# Designing a minibinder against a Pseudomonas DUF1353 protein

The target is a DUF1353 domain-containing protein from Pseudomonas.

Target sequence: MAFHSDLVLRQSPTSRRWELAESLRYLTRDNRWAVVPAGYPASIVGPAPIVRAVILHRYLYAHLAQVFSKTEADRIFYRALQEGEVSRPVACAMWFGARVIGRCTWKRAGWAKRA

Starting binder sequence: QEVVNIEAEDEDDFLLEFFEKTFDIIDEIVKKGKSAKFIVNVKSKVKVKKFEDFIKSQLQFMIKVLDPDGKWEVELEIEDGDDSSRIEVEVIKL

Computed backbone of the complex, before any changes:
């Protein structure tokens, strides 16, 4: 298993927005850690396996672009979905969406750095 | 005729590598607006023929995203061997 923590969410007492209550820890196939810190914003749209994969993917894009390339981040996204038992057709479609839409988003990575 | 070589350890490594390497080729084919064919050689014990319908559907979706107003067809010919497979992809402008 690549995820070494459960998805634990809380509603911030001040902002009322959802965020990670605990760090989300992911170990890549080549033994690199990706750790999303507690307090990182979460959008609760969909089942938990999809939510955790999306949070991880956004963090890779926004904060770990010096460590993981876009191609690597998108593959991690696919693998994260599969560990949550997202079906292959759905995981491929989501990965493809990240490949196409993320091309445009990655070129505008300045907004991600401000976040 | 372009030839792509892939090595894969499992089915998902194959699928991701296949779509990653074919995406840019198909993007160029669509931009040129002319039918083209390319070959993908897969060095793996993974049998890939079983993914023919899935691959075709995903390539058709890919083309629709890249050229929403265009009319294209995708044809595949897949041959699985013992330690390798060969995928012939034809992207046809209608």
């Amino acid at each position: 298993m690549a995820f070494h923590s459960d998805l634990v969410l809380r509603q911030s007492p001040t902002s009322r927005r959802w965020e990670l209550a605990e760090s989300l820890r992911y170990l890549t196939r080549d033994n690199r850690w990706a750790v999303v810190p507690a307090g990182y914003p979460a959008s609760i749209v969909g089942p938990a396996p999809i939510v955790r994969a999306v949070i991880l993917h956004r963090y890779l894009y926004a904060h770990l672009a010096q460590v993981f390339s876009k191609t690597e981040a998108d593959r991690i996204f696919y693998r994260a979905l599969q560990e949550g038992e997202v079906s292959r057709p759905v995981a491929c479609a989501m990965w493809f969406g990240a490949r196409v839409i993320g091309r445009c988003t990655w070129k505008r990575a300045g907004w991600a750095k401000r976040a | 005729q372009e030839v792509v070589n892939i090595e894969a350890e499992d089915e998902d490594d194959f699928l991701l590598e296949f779509f990653e390497k074919t995406f840019d080729i198909i993007d160029e084919i669509v931009k040129k607006g002319k039918s083209a064919k390319f070959i993908v050689n897969v060095k793996s014990k993974v049998k890939v023929k079983k993914f023919e319908d899935f691959i075709k559907s995903q390539l058709q979706f890919m083309i629709k995203v890249l050229d929403p107003d265009g009319k294209w067809e995708v044809e595949l010919e897949i041959e699985d061997g013992d330690d390798s497979s060969r995928i012939e992809v034809e992207v046809i402008k209608l």

All structures here are computer models, and the effects on binding are predicted from them rather than measured.

## The binder's first helix and the target's arginines

In the starting design, our first incumbent, binder Asp12 hydrogen-bonds to target Tyr78 and Gln82 and forms a salt bridge with Arg88. Binder Leu16 rests against target Arg75, Tyr78 and Trp95, while binder Glu20 pairs with that same arginine and touches the tryptophan. After p.Asp12Leu, p.Leu16Phe and p.Glu20His, does predicted binding go down?

Yes, steeply, and no reliable bound arrangement emerges. Removing acids that face arginines is a plausible cause, though the changes cannot be judged separately.

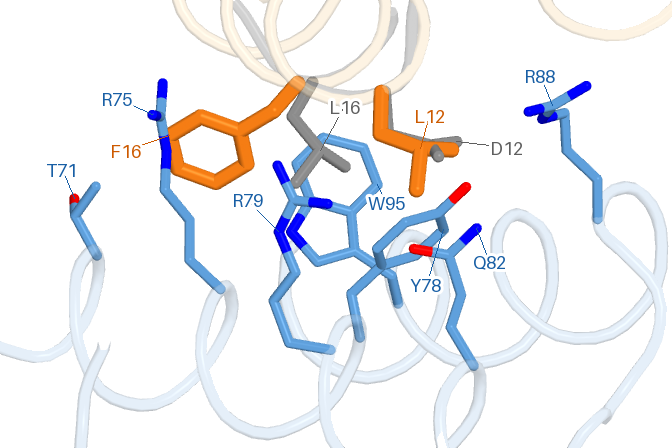
Binder p.Asp12Leu and p.Leu16Phe are overlaid on the starting pose near target Tyr78, Arg88 and Trp95, with old side chains gray, new ones orange and target residues blue. Here and below, any dashes link polar atoms that lie close in one sampled model; the text goes by what most predictions agree on, which may be fewer bonds.

Binder Phe19 lies against target Trp95, and binder Asp27 pairs with target Arg103. Is changing both, along with the acid facing target Arg88, through p.Asp12Trp, p.Phe19Ile and p.Asp27Gln enhancing, neutral or detrimental?

Strongly detrimental, by prediction, with the binder's placement uncertain. Lost charge pairing and altered packing may both contribute.

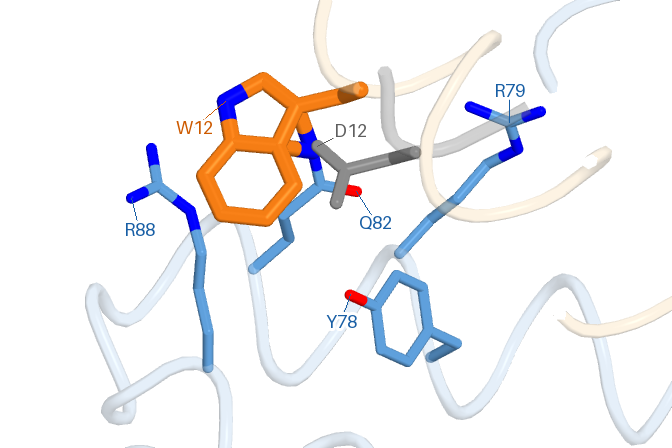
Binder p.Asp12Trp is shown beside target Tyr78, Gln82 and Arg88.

Binder Asp24 also pairs with target Arg103, and binder Phe61, on the second helix, meets target Phe96. Do p.Asp24Gln and p.Phe61Trp, with p.Leu16Phe beside target Tyr78, raise, lower or preserve binding?

They lower predicted binding sharply, leaving no trustworthy complex. Larger rings may crowd the interface just as an attractive charge disappears.

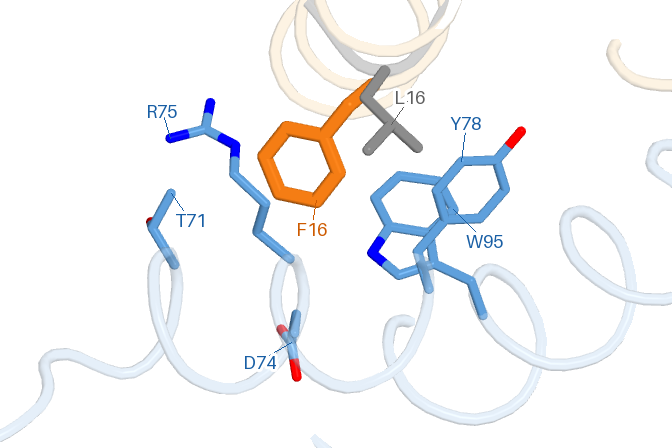
Binder p.Leu16Phe appears among target Arg75, Tyr78 and Trp95.

## Around target Arg75

Binder Glu17 forms a salt bridge with target Arg75. Would the p.Glu17Asp variant bind better or worse than the incumbent?

Better, in the prediction, so it becomes the incumbent. Aspartate keeps the same bridge, so the contacts alone do not explain the gain. Perhaps the shorter side chain gives up less freedom on pairing.

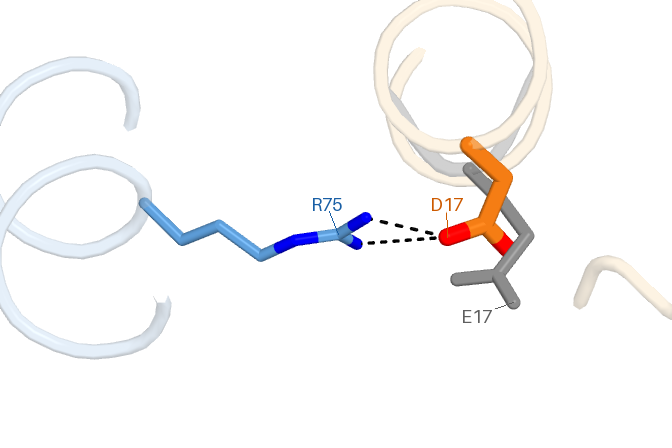
Binder p.Glu17Asp faces target Arg75.

Binder Glu20 also pairs with target Arg75 while leaning on Trp95. What is your best estimate: does p.Glu20Gln strengthen, weaken or preserve binding?

It weakens binding, by the computed estimate. Glutamine still touches target Trp95 and hydrogen-bonds to Arg99, and binder Val65 gains contact with target Val100, but the salt bridge is gone. Since glutamine is nearly glutamate's shape, the charge probably matters.

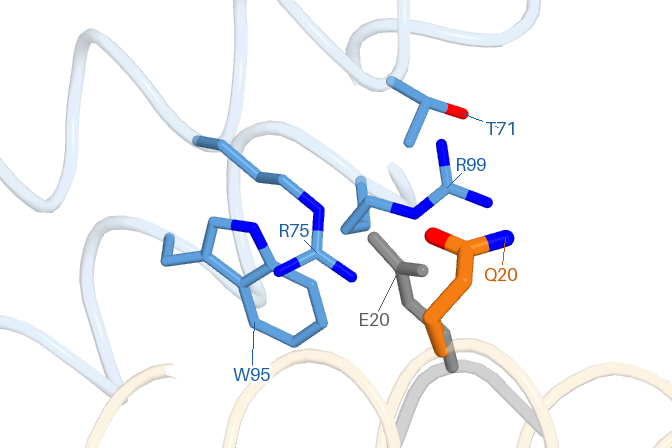
Binder p.Glu20Gln is drawn with target Arg75, Trp95 and Arg99.

## Along both binder helices

Binder Gln58, on the second helix, has no lasting contact with the target. Does binding fall after p.Gln58Met?

No, predicted binding rises instead, and the change is carried forward. Methionine settles against target Cys92, suggesting that a flexible, nonpolar side chain can use surface the polar amide leaves unused.

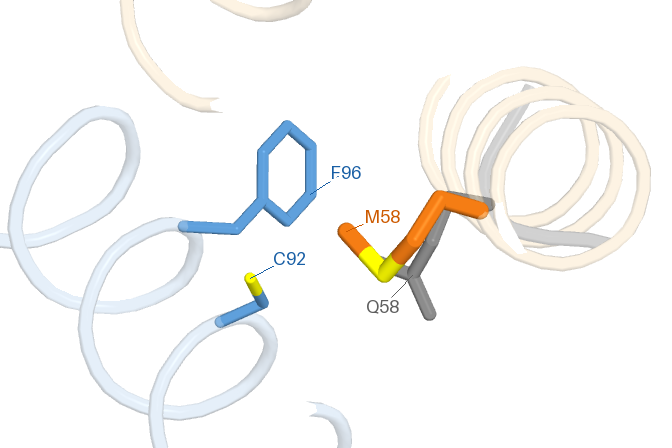
Binder p.Gln58Met sits near target Cys92 and Phe96.

Binder Lys32, on the first helix, likewise has no regular partner on the target. How would you classify p.Lys32Ala: enhancing, neutral or detrimental?

Neutral, as modelled, so the incumbent stays. Alanine finds no partner either, which probably explains the indifference.

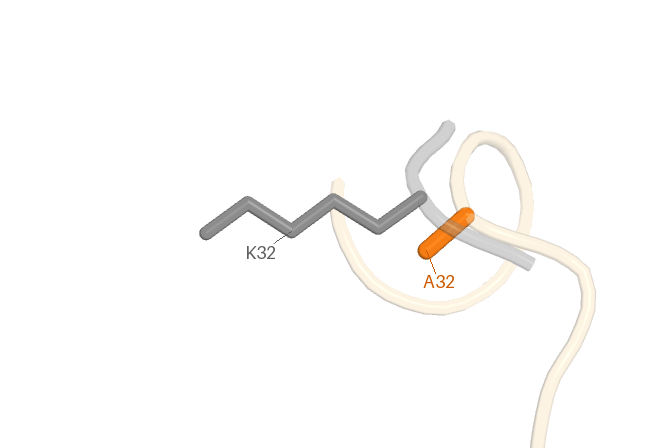
Binder p.Lys32Ala is shown with no target residue near enough to draw.

Binder Asp13 bridges to target Arg29 and Arg79. Binder Phe23 touches target Phe96 and Val100, and binder Phe61 also meets target Phe96. Do p.Asp13Trp, p.Phe23Trp and p.Phe61Trp raise, lower or preserve binding?

They are predicted to lower it greatly, and the binder cannot be placed with confidence. The lost charge, the bulky indole rings or both could be responsible.

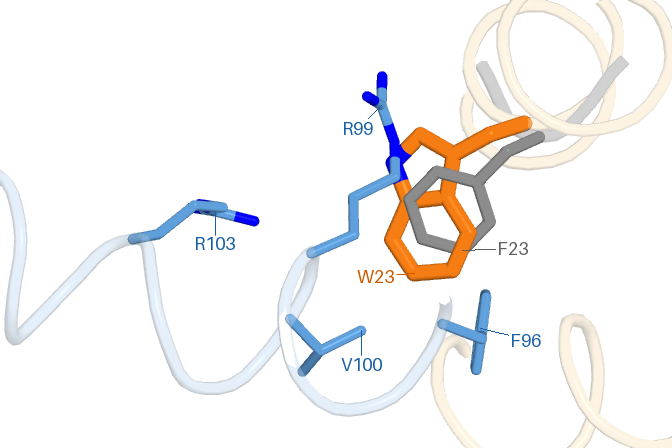
Binder p.Phe23Trp appears beside target Phe96, Val100 and Arg103.

Binder Asp12 and Asp13 together engage target Arg29, Tyr78, Arg79, Gln82 and Arg88, while binder Met62 rests on target Phe96. Would a variant with p.Asp12Trp, p.Asp13Leu and p.Met62Phe bind better or worse than the incumbent?

Far worse, by prediction, again without a dependable complex. Hydrophobic groups probably suit this charged patch poorly, although the new ring at binder position 62 may also interfere.

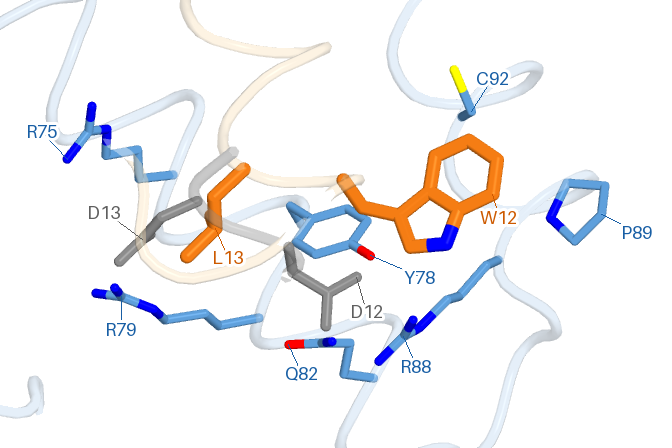
Binder p.Asp12Trp and p.Asp13Leu are drawn near target Tyr78, Arg79, Gln82 and Arg88.

Return to binder Phe23, against target Phe96 and Val100. Would you estimate that p.Phe23Tyr strengthens, weakens or preserves binding?

It preserves predicted binding, and the incumbent stands. Tyrosine keeps those contacts and also reaches target Arg103, so there seems to be room for its hydroxyl but little reward.

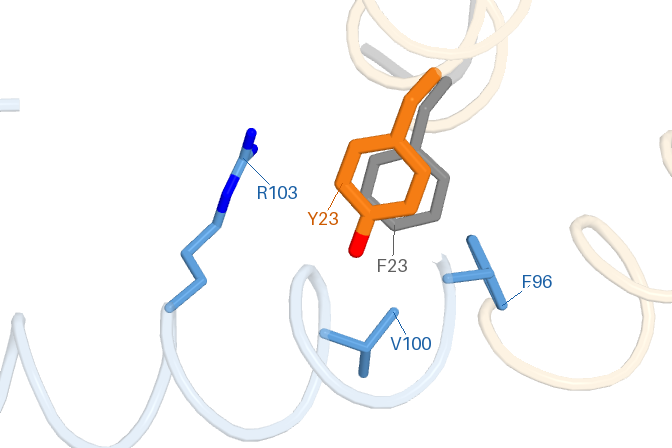
Binder p.Phe23Tyr faces target Phe96, Val100 and Arg103.

## Around target Arg88 and Trp95

Binder Leu16 nestles among target Arg75, Tyr78 and Trp95. The binder's loop residue Phe51 touches target Arg88, while its strand residue Ser84 has no steady partner. After p.Leu16Met, p.Phe51Tyr and p.Ser84Gly, does binding go down?

Yes, predicted binding drops. Methionine keeps leucine's partners and binder Asp13 gains a bridge to target Arg75, but tyrosine only grazes target Arg88. Glycine stays out of contact and might loosen its strand. Any of these changes could carry the cost.

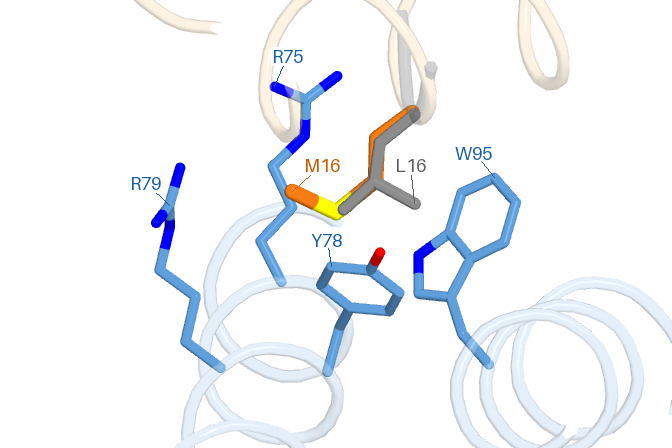
Binder p.Leu16Met lies among target Arg75, Tyr78 and Trp95.

Consider binder Glu20 again, paired with target Arg75 beside Trp95. Is p.Glu20Tyr enhancing, neutral or detrimental?

Severely detrimental to predicted affinity. Tyrosine hydrogen-bonds to target Thr71 and lies against it, Trp95 and Arg99. Binder Phe23 and Asp24 also gain contacts with target Arg99, and binder Asp27 pairs with target Arg103. These additions apparently cannot offset losing the bridge to Arg75 and accommodating a ring.

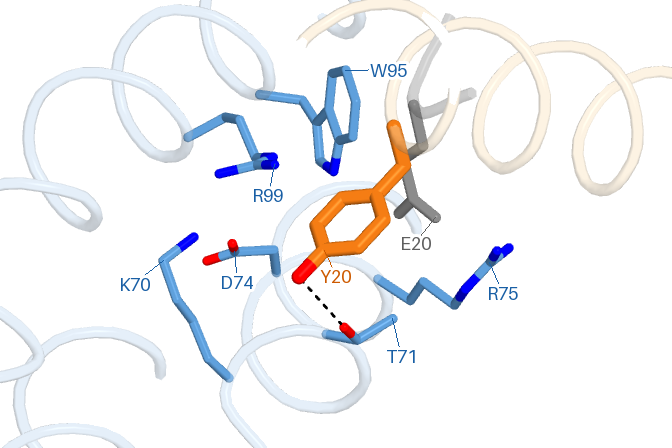
Binder p.Glu20Tyr is shown with target Thr71, Arg75, Trp95 and Arg99.

## The charged edge and the patch at target Phe96

Binder Asp10, in a loop, pairs with target Arg29 and Arg79. Binder Phe23 meets target Phe96 and Val100, and binder Phe54 covers target Arg88, Pro89 and Cys92. Do p.Asp10Glu, p.Phe23Tyr and p.Phe54Leu raise, lower or preserve binding?

They raise predicted binding, and all three enter the incumbent. On the target, glutamate keeps only Arg29, tyrosine adds Arg103, and leucine releases Cys92. Binder Met58 now reaches target Ala93, so perhaps the second helix seats more closely. The tyrosine is neutral alone, and no single change can claim the gain.

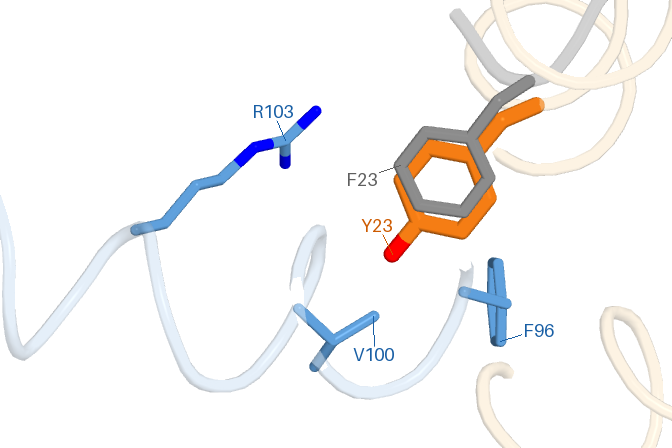
Binder p.Phe23Tyr is drawn against target Phe96, Val100 and Arg103.

Binder Glu11 pairs with target Arg88, binder Val65 touches target Phe96, and the binder's loop residue Gly70 makes no lasting contact. Would a variant with p.Glu11Asp, p.Val65Thr and p.Gly70Ser bind the target better or worse than the incumbent?

Neither: the prediction is about level, and the incumbent stays. Aspartate scarcely reaches the arginine, threonine keeps valine's contact, and serine finds no partner. This particular salt bridge may be dispensable.

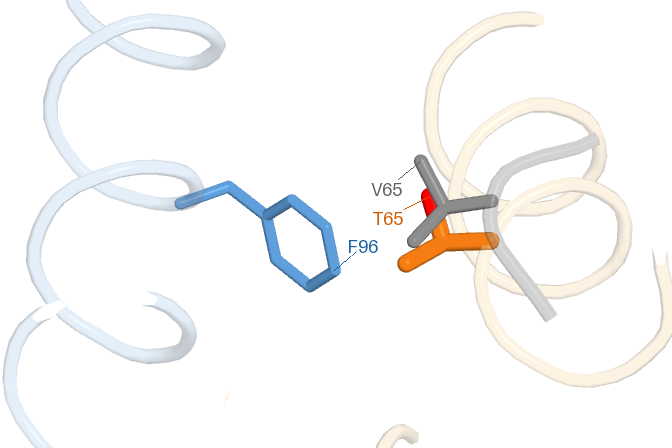
Binder p.Val65Thr sits beside target Phe96.

Binder Glu11, Asp17 and Phe61 meet target Arg88, Arg75 and Phe96, respectively. What is your estimate for p.Glu11Asn, p.Asp17Tyr and p.Phe61Met: stronger, weaker or preserved binding?

Preserved, by the computed estimate, and the changes are set aside. Both acids' bridges disappear: asparagine only brushes target Arg88, and tyrosine rests against Arg75. Methionine touches target Ala93 and Phe96, while binder Asp12 and Phe19 gain packing against target Gln82 and Cys92, respectively. New packing may balance the lost charges.

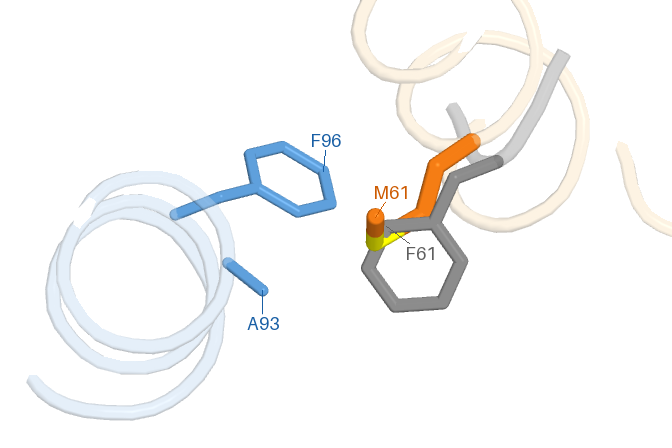
Binder p.Phe61Met appears with target Ala93 and Phe96.

Now take binder Val65 alone, against target Phe96. Does binding decline after p.Val65Thr?

No, predicted binding stays level, and valine remains. Threonine holds the same contact, probably because it shares valine's branched shape.

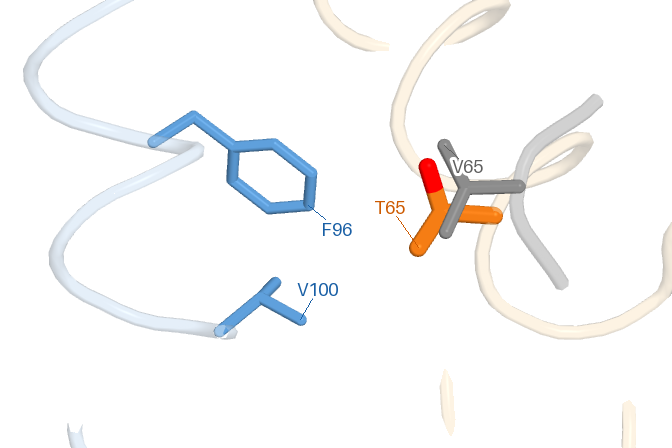
Binder p.Val65Thr is shown near target Phe96 and Val100.

## Across the target's helical face

Binder Glu20 still spans target Arg75 and Trp95. Would you call p.Glu20Asn enhancing, neutral or detrimental?

Detrimental, in the model. Asparagine touches target Trp95 and hydrogen-bonds to Arg99. Target Arg75 loses its bridges to binder positions 17 and 20, though it picks up binder Asp13. As with glutamine and tyrosine, the missing charge is the likely problem.

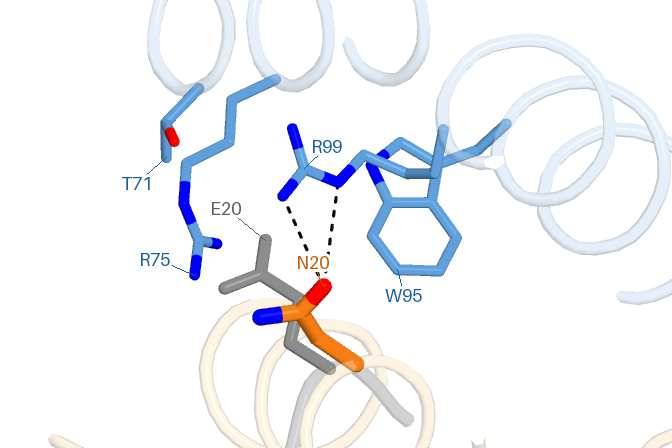
Binder p.Glu20Asn is drawn among target Arg75, Trp95 and Arg99.

Binder Asp13 pairs with target Arg29 and Arg79, binder Tyr23 lies against target Phe96, Val100 and Arg103, and binder Leu54 meets target Arg88 and Pro89. Do p.Asp13Lys, p.Tyr23Trp and p.Leu54Val raise, lower or preserve binding?

They lower predicted binding drastically, with no convincing bound arrangement. Lysine may repel the arginines, though the larger ring and smaller valine could also disturb the fit.

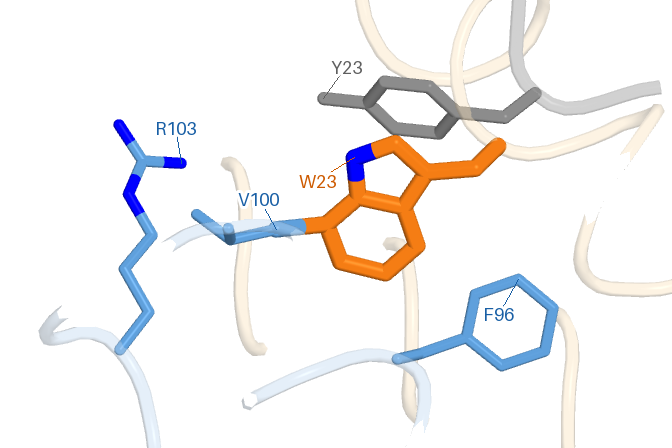
Binder p.Tyr23Trp faces target Phe96, Val100 and Arg103.

## The whole interface

The best design carries p.Asp10Glu, p.Glu17Asp, p.Phe23Tyr, p.Phe54Leu and p.Gln58Met. Its interface is confidently modelled, and its predicted binding is far better than the starting design's.

Final binder sequence: QEVVNIEAEEEDDFLLDFFEKTYDIIDEIVKKGKSAKFIVNVKSKVKVKKFEDLIKSMLQFMIKVLDPDGKWEVELEIEDGDDSSRIEVEVIKL

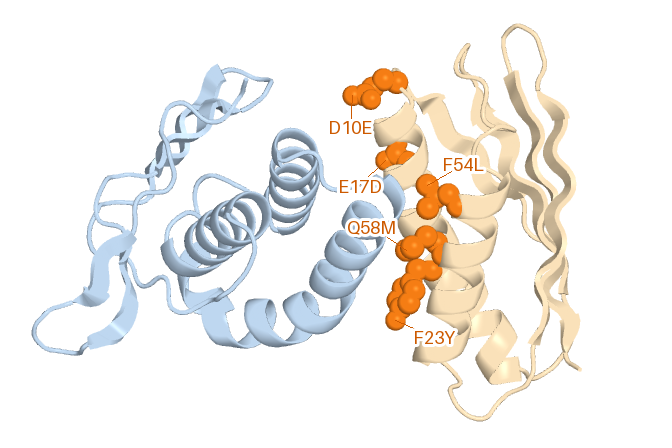
The final complex shows the target in pale blue and the binder in pale orange, with side chains that differ from the start as orange spheres.

What, then, does this target want? The predictions favor acids facing its arginines: binder Glu10 and Asp13 at target Arg29, with Asp13 also at target Arg79; binder Asp12 at target Arg88; binder Asp17 and Glu20 at target Arg75; and binder Asp24 at target Arg103. The case is clearest for binder Glu20, where every single replacement tried fares worse. Charge at binder positions 11 and 17 appears more negotiable.

They also favor moderately sized, largely nonpolar side chains over the target's helices. Binder Leu16 and Phe19 cover target Trp95, and binder Leu54 meets target Pro89. Binder Met58 reaches target Cys92 and Ala93, and joins binder Tyr23, Phe61, Met62 and Val65 around target Phe96.

The predictions argue against hydrophobic replacements for binder Asp12 or Asp13, a positive charge at 13, phenylalanine at 16 or 62, and tryptophan at 23 or 61, although those warnings all come from combined changes.